The target is protein DsrB from Sodalis glossinidius: MKLHNRVTVKTDGGPRREGTILAVEEFSEGVMYLVSLDDYPTGIWFFNELSSPDGIFVEPVVGETQAK

The starting binder is a 126-residue nanobody: QVQLVESGGGLVQPGGSLRLSCAASGFTSEEFRNISMGWFRQAPGQGLEAVAAILWAGGFTYYADSVKGRFTISRDNSKNTLYLQMNSLRAEDTAVYYCAAGRNVLTLRARFFDYWGQGTLVTVSS

The predicted pose of the binder on its target:
């Protein structure tokens, strides 16, 4: 996932929310994404953990998937 | 200058409930919109363990697997107070519990929290 990609973010028991990546920061433990949402256009930071599936908050929008 | 003060710790029997509070002060309106808060704990002889985190924006919480379904993090923005409702307590929940605040990132990684309280002791013992 990279700058300007359309993504969804996990919510606490609600539907995933759609947004746009504004920034990406890489760490040894995972990747931090700044995601613009309708009610937060300047963005909210989410951290995707490399070693925990439950710690994956940001995922690509369906149809944005790049073939591996 | 951000200041965090925890309260509500104590002795409780297994299966019991306890509610921790963290009073937060020293935020400007801008800082308030850019802050996330969380609870961490440290058991005797153990490292620091993340418990739960919550963003200023509603609907964004994150729980450690060990507490999911038993603990509830919440905040009252009108009182600048963070809460941790702990239910179905177990002996392994015994720890010093710390309130923390940092940049508005949803994470359980302690490195992203800049402000820390002094801690409140929770003992779960039969």
């Amino acid at each position: 996932m990279k700058l300007h990609n359309r993504v969804t973010v996990k919510t606490d028991g609600g539907p995933r929310r759609e947004g746009t990546i504004l920034a990406v920061e890489e760490f040894s433990e995972g990747v931090m994404y700044l995601v613009s949402l309708d009610d937060y256009p300047t963005g909210i930071w989410f951290f995707n953990e490399l070693s925990s599936p439950d710690g994956i908050f940001v995922e690509p929008v369906v149809g944005e998937t790049q073939a591996k | 200058q951000v200041q965090l003060v925890e309260s509500g710790g104590g002795l409780v029997q297994p299966g019991g409930s306890l509610r921790l509070s963290c009073a937060a002060s020293g935020f400007t309106s801008e800082e308030f919109r850019n802050i996330s808060m969380g609870w961490f704990r440290q058991a005797p002889g153990q490292g620091l363990e993340a418990v739960a985190a919550i963003l200023w924006a509603g609907g964004f919480t994150y729980y450690a697997d060990s507490v999911k379904g038993r603990f509830t993090i919440s905040r009252d923005n009108s009182k600048n107070t963070l809460y941790l409702q702990m239910n179905s307590l177990r002996a392994e929940d015994t720890a010093v519990y710390y309130c923390a605040a940092g940049r508005n990132v949803l994470t359980l990684r302690a490195r992203f929290f800049d402000y820390w309280g002094q801690g409140t002791l929770v003992t779960v013992s039969s």

The site on DsrB combines strands and loops. The strands carry a hydrophobic group, Phe27, Met32, Ile44, Trp45, Phe46 and Phe47, along with the charged Arg17, Glu25 and Glu49. The loops add residues such as Thr11, Asp12, Glu29, Tyr40 and Phe57. Numbering runs sequentially along each chain, not by an antibody scheme. Every structure and change in binding described here is computed, not measured.

## Variant 1: Arg111Phe

The starting design, which the model cannot place reliably on DsrB, is our baseline. What happens when Arg111Phe trades a charge in CDR3 for an aromatic ring?

Prediction: The variant is expected to be a weaker binder. Neither design has a dependable pose, so contacts cannot explain the loss. Arg111 stays.

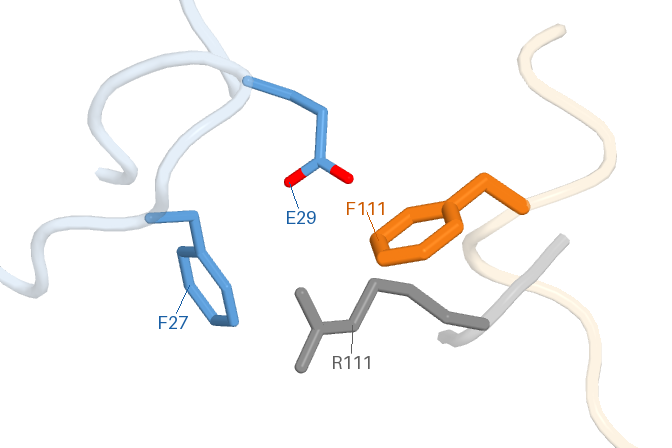
Arg111Phe near target Phe27 and Glu29, with the old side chain gray, the new one orange and target residues blue. Here and below, any dashes link polar atoms that lie close in one sampled model; the text goes by what most predictions agree on, which may be fewer bonds.

## Variant 2: Thr107Glu

What does Thr107Glu do by adding a negative charge to CDR3?

Prediction: Predicted affinity is about the same. The nanobody's placement remains uncertain, and the baseline keeps threonine.

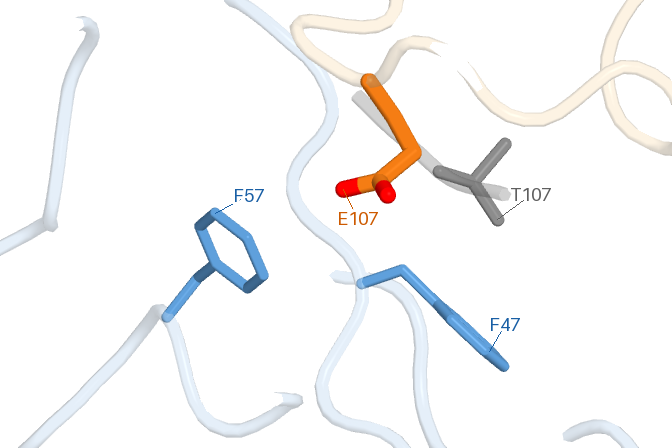
Thr107Glu with target Phe47 and Phe57.

## Variant 3: Gly59Asn

Does it matter if Gly59Asn gives a flexible CDR2 position a polar side chain?

Prediction: By the model, the variant is about as likely to bind as before. There is still no settled interface to inspect, and the mutation is dropped.

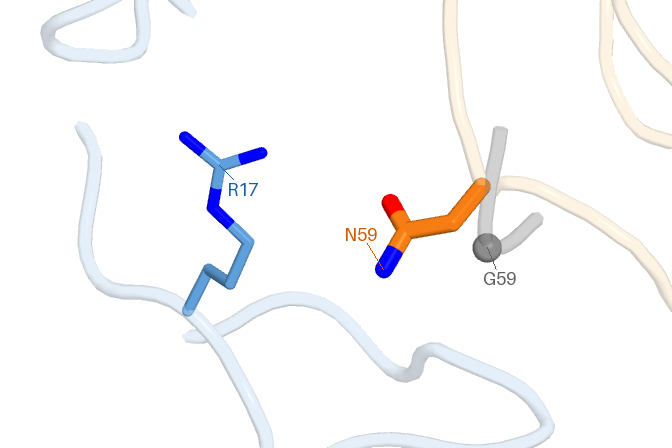
Gly59Asn with target Arg17.

## Variant 4: Leu108Tyr

How does CDR3 respond to Leu108Tyr, which brings a ring and a hydroxyl?

Prediction: Expected binding hardly moves. The pose is unresolved with either residue, and leucine remains.

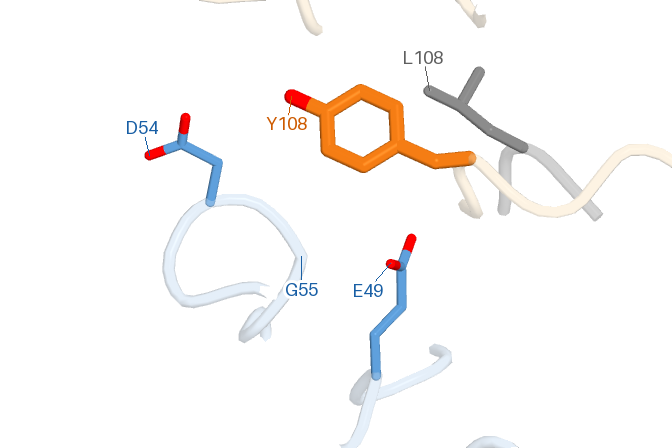
Leu108Tyr with target Glu49, Asp54 and Gly55.

## Variant 5: Arg109Asn

What if Arg109Asn replaces a long, positive CDR3 side chain with a short, neutral one?

Prediction: Predicted affinity holds roughly level, and Arg109 stays. Since neither design docks convincingly, this says little about what arginine might contribute to a formed interface.

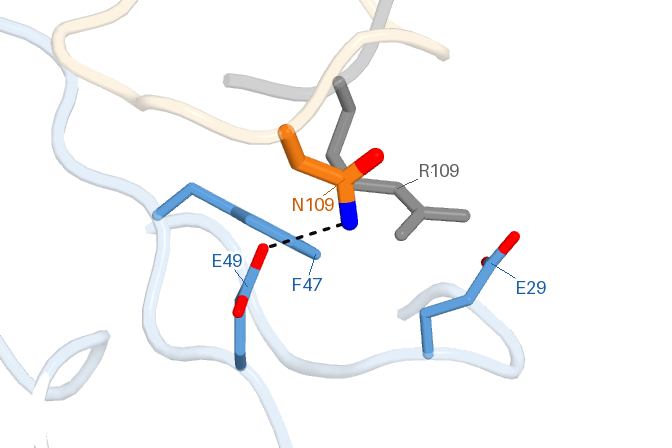
Arg109Asn with target Glu29, Phe47 and Glu49.

## Variant 6: Val105Ala

Val105Ala trims a branched CDR3 side chain to a methyl group. Which way does that go?

Prediction: The mutation is predicted to boost binding. A credible pose now appears, with binder Ala105 resting against target Trp45. Valine has no reliable contacts to compare, but the smaller residue may let the loop lie closer to the target strand. This variant becomes the baseline.

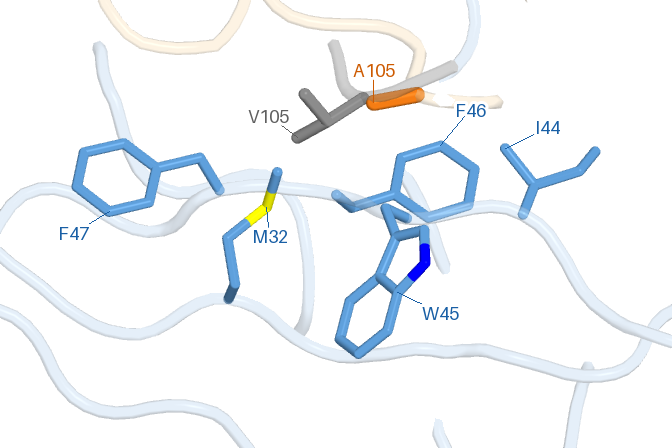
Val105Ala with target Met32 and Ile44 through Phe47.

## Variant 7: Leu106Tyr

Next door in CDR3, what follows from Leu106Tyr?

Prediction: Predicted affinity increases. Binder Leu106 touches target Phe46 and forms a backbone-to-backbone hydrogen bond with target Trp45. Tyrosine preserves both, reaches the target's Thr11 and Phe57, and hydrogen-bonds to the backbone of its Asp12. A ring tipped with a hydroxyl seems to suit a spot where aromatic residues meet a polar loop. Tyr106 joins the baseline.

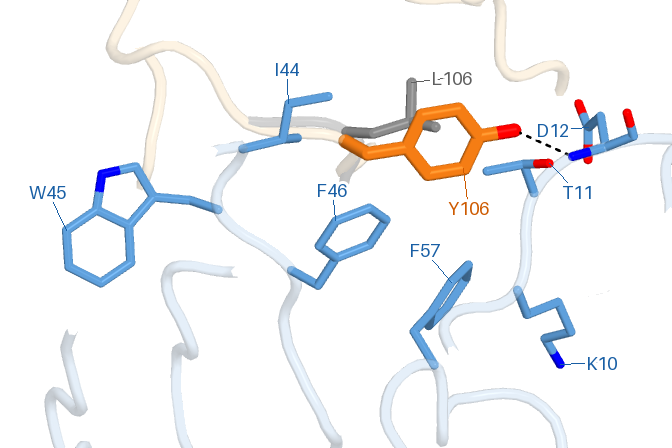
Leu106Tyr with target Thr11, Asp12, Trp45, Phe46 and Phe57.

## Variant 8: Leu55Val

What is the effect of shortening a hydrophobic CDR2 side chain with Leu55Val?

Prediction: The variant is expected to be a stronger binder. Both leucine and valine lie against target Ile44, while nearby binder Ala57 gains contact with target Tyr40. The shorter side chain may allow CDR2 to settle more comfortably. Val55 is carried forward with Ala105 and Tyr106.

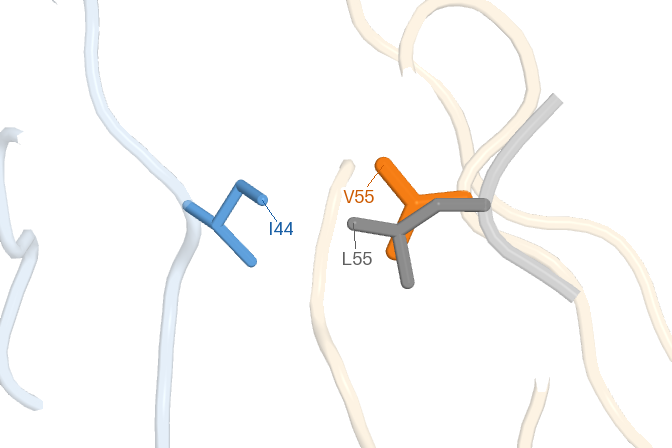
Leu55Val with target Ile44.

## Variant 9: Arg103Val

What should we expect when Arg103Val puts a compact hydrophobic residue in place of a CDR3 arginine?

Prediction: Predicted affinity is essentially unchanged. Binder Arg103 forms a salt bridge with target Glu25 and leans on target Trp45, whereas valine only grazes target Met32. Elsewhere, target Tyr40 loses binder Ala57 but gains packing from binder Phe60 and a hydrogen bond from the backbone of binder Gly58. These gains may compensate, or the salt bridge may be worth little. The baseline keeps Arg103.

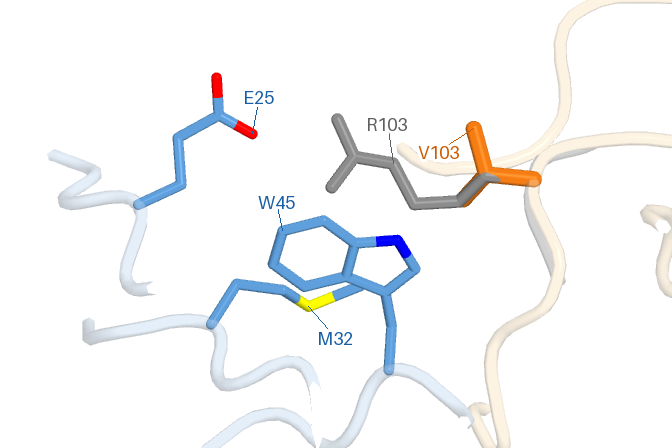
Arg103Val with target Glu25, Met32 and Trp45.

## Variant 10: Thr61Lys

Does a positive charge in CDR2, through Thr61Lys, change anything?

Prediction: The model finds binding about equally likely. Threonine and lysine each merely brush target Asp12, so the new charge makes no salt bridge. Contacts around target Tyr40 rearrange as in the previous variant, with no evident net benefit. Thr61 stays.

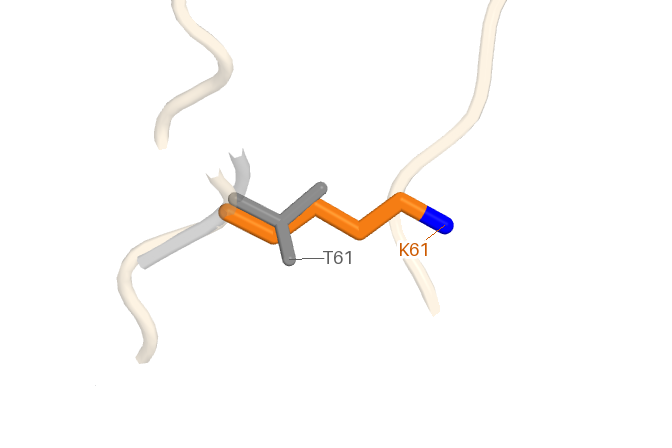
Thr61Lys, with no target residue close enough to be drawn.

## Variant 11: Tyr106Leu

With Val55 now in place, what happens when Tyr106Leu restores the original CDR3 residue?

Prediction: Predicted affinity decreases sharply. Leucine keeps the backbone bond to target Trp45 and contact with target Phe46 and Phe57, but loses the target's Thr11 and Asp12, including the hydrogen bond there.

The changes spread. Binder Asn104 loses its hydrogen bond to target Gly43, binder Arg109 loses its salt bridge to target Glu49, and binder Asp65 approaches the like-charged target Asp54. New contacts from binder Phe60 and Tyr63 do not make up the difference. Tyrosine, which may help position the whole interface, is retained.

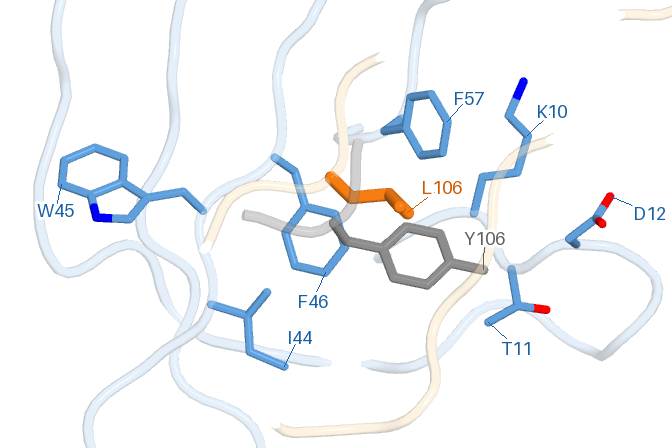
Tyr106Leu with target Thr11, Asp12, Trp45, Phe46 and Phe57.

## Variant 12: Tyr62Leu

How does the same exchange play out in CDR2, as Tyr62Leu?

Prediction: The variant is expected to bind about as well as the baseline. Binder Tyr62 contacts target Asp12 and Phe57, and leucine keeps only Phe57. Binder Tyr106 meanwhile trades packing against target Asp12 for a further hydrogen bond to it. A ring appears dispensable at position 62, but the mutation is not adopted.

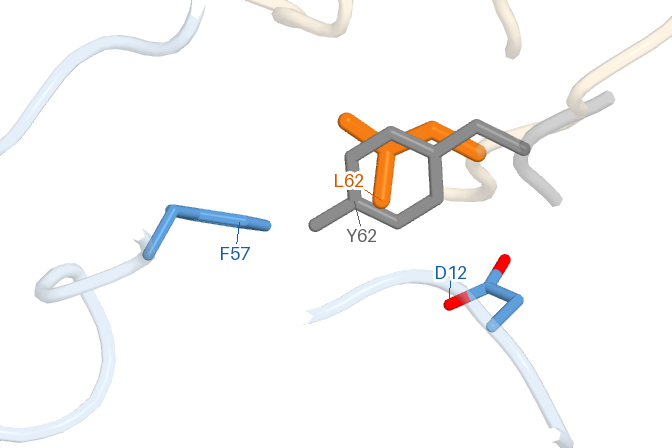
Tyr62Leu with target Asp12 and Phe57.

## Variant 13: Arg103Gly

What if Arg103Gly removes this CDR3 side chain altogether?

Prediction: By the model, the variant is far less likely to bind. Where arginine engages target Glu25 and Trp45, glycine leaves the nanobody without a trustworthy pose. Valine is tolerated here, so the missing charge alone is a poor explanation. More plausibly, glycine makes the loop too flexible to hold its shape. Arg103 remains.

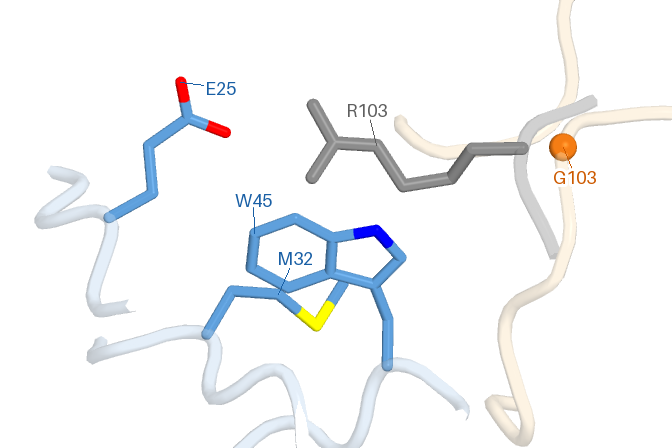
Arg103Gly with target Glu25, Met32 and Trp45.

## Variant 14: Ala105Phe

Ala105Phe places a CDR3 ring beside the target's hydrophobic strands. What is the result?

Prediction: The mutation is predicted to diminish binding greatly. Phenylalanine keeps alanine's contact with target Trp45 and adds target Met32. However, the binder's Arg103, Tyr106 and Arg109 lose their packing against the target's Trp45, Asp12 and Phe47, respectively. Gains elsewhere, including a salt bridge from binder Arg111 to target Glu49, do not rescue it. Bulk here probably displaces the surrounding loop, which also fits alanine's advantage over valine. Ala105 stays.

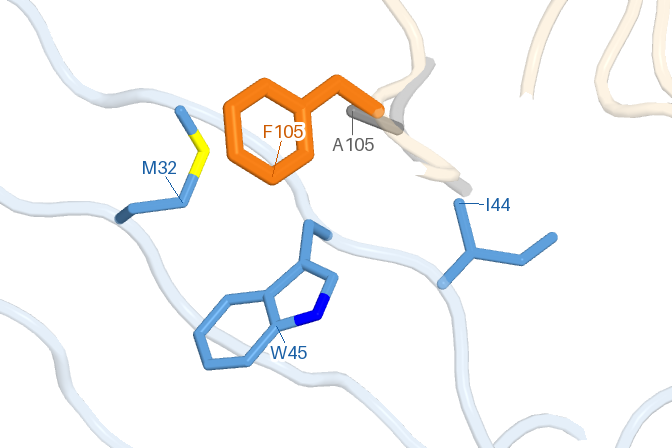
Ala105Phe with target Met32, Ile44 and Trp45.

## Variant 15: Tyr106Arg

What comes of Tyr106Arg, which brings a positive CDR3 side chain near target Asp12?

Prediction: A much weaker binder is expected. Like tyrosine, arginine contacts the target's Thr11, Asp12, Phe46 and Phe57 and keeps the backbone bond to its Trp45. Yet it loses the hydrogen bond to the Asp12 backbone and forms no salt bridge in return. CDR2 contacts also shift, with binder Tyr62 leaving target Phe57. Touching the same neighbors apparently cannot replace a rigid ring and a well-placed hydroxyl. The baseline keeps Tyr106.

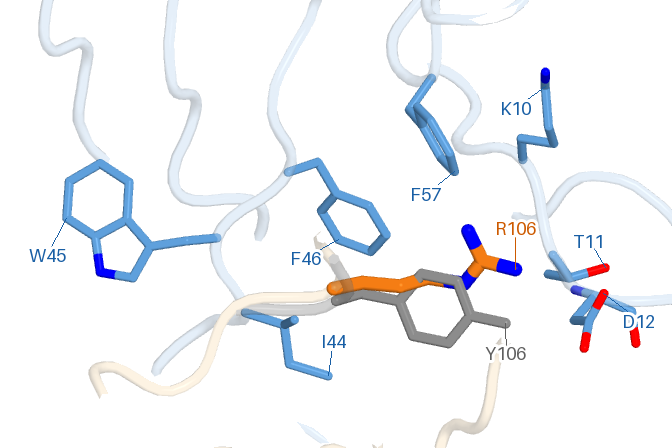
Tyr106Arg with target Thr11, Asp12, Trp45, Phe46 and Phe57.

## Variant 16: Arg103Lys

How does Arg103Lys fare, exchanging one positive CDR3 residue for another?

Prediction: Predicted affinity probably decreases. Lysine retains both the salt bridge to target Glu25 and the contact with target Trp45. Binder Tyr106 loses packing against target Asp12, but that also happens in neutral variants, so the contacts offer no clear explanation. Arginine is kept.

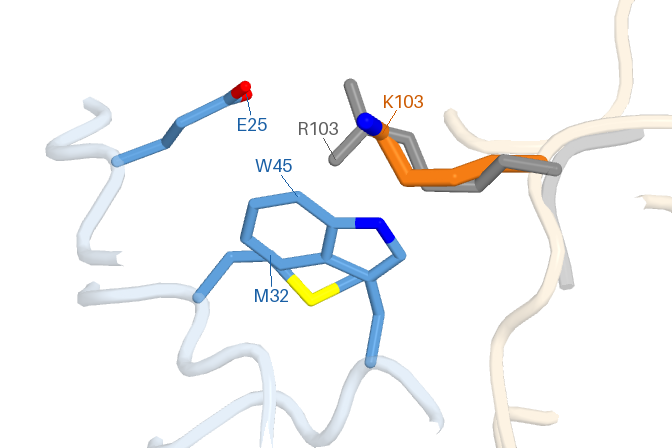
Arg103Lys with target Glu25, Met32 and Trp45.

## Variant 17: Tyr62Met

What does Tyr62Met do by replacing a CDR2 ring with a flexible hydrophobic chain?

Prediction: Expected binding stays about level. Methionine, like leucine, holds on to target Phe57 and gives up target Asp12. Binder Phe60 gains contact with target Tyr40, while binder Tyr106 loses packing against target Asp12. Hydrophobic contact with Phe57 seems sufficient here, and the baseline is unchanged.

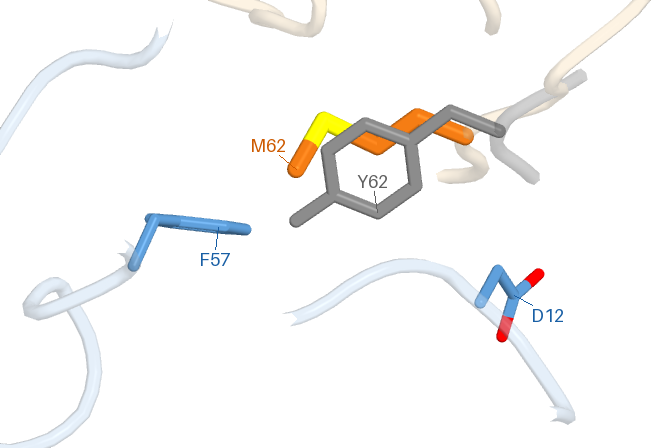
Tyr62Met with target Asp12 and Phe57.

## What DsrB wants from a binder

The best design is Val105Ala + Leu106Tyr + Leu55Val: QVQLVESGGGLVQPGGSLRLSCAASGFTSEEFRNISMGWFRQAPGQGLEAVAAIVWAGGFTYYADSVKGRFTISRDNSKNTLYLQMNSLRAEDTAVYYCAAGRNAYTLRARFFDYWGQGTLVTVSS

It is expected to be a far stronger binder than the starting nanobody, and its interface is modelled with moderate confidence.

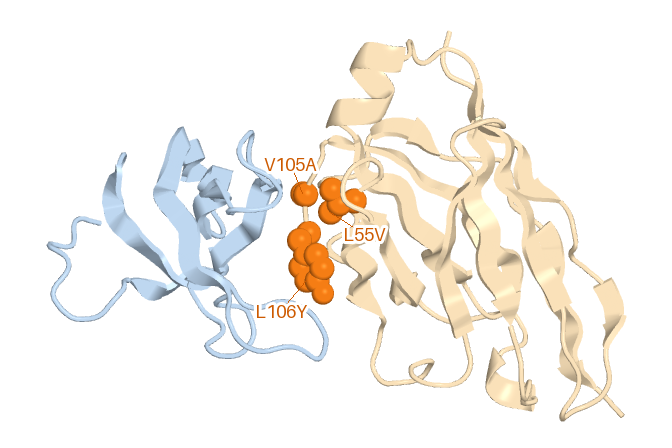
The final complex, with DsrB pale blue, the nanobody pale orange and the side chains that differ from the start as orange spheres.

The predictions favor a CDR3 that lies close along the target strand, with binder Asn104 and Tyr106 bonding backbone to backbone with target Trp45. Binder position 105 does best with a small side chain, alanine. Position 106 does best with tyrosine, which packs against the target's Phe46 and Phe57 while hydrogen-bonding to its Asp12 backbone. Position 103 accepts arginine or valine.

Around this core, binder Arg109 and Arg111 pair with target Glu49 and Glu29, binder Lys68 pairs with target Asp12, and binder Phe112 covers target Phe27, Met32 and Phe47. No variant tests these residues within the formed interface. In CDR2, the predictions favor valine over leucine at position 55, against target Ile44, and allow tyrosine, leucine or methionine at position 62, against target Phe57.

The predictions argue against bulk at binder position 105, leucine or arginine at 106, and glycine, and probably lysine, at 103. Phenylalanine at 111 is also disfavored, at least in the starting design.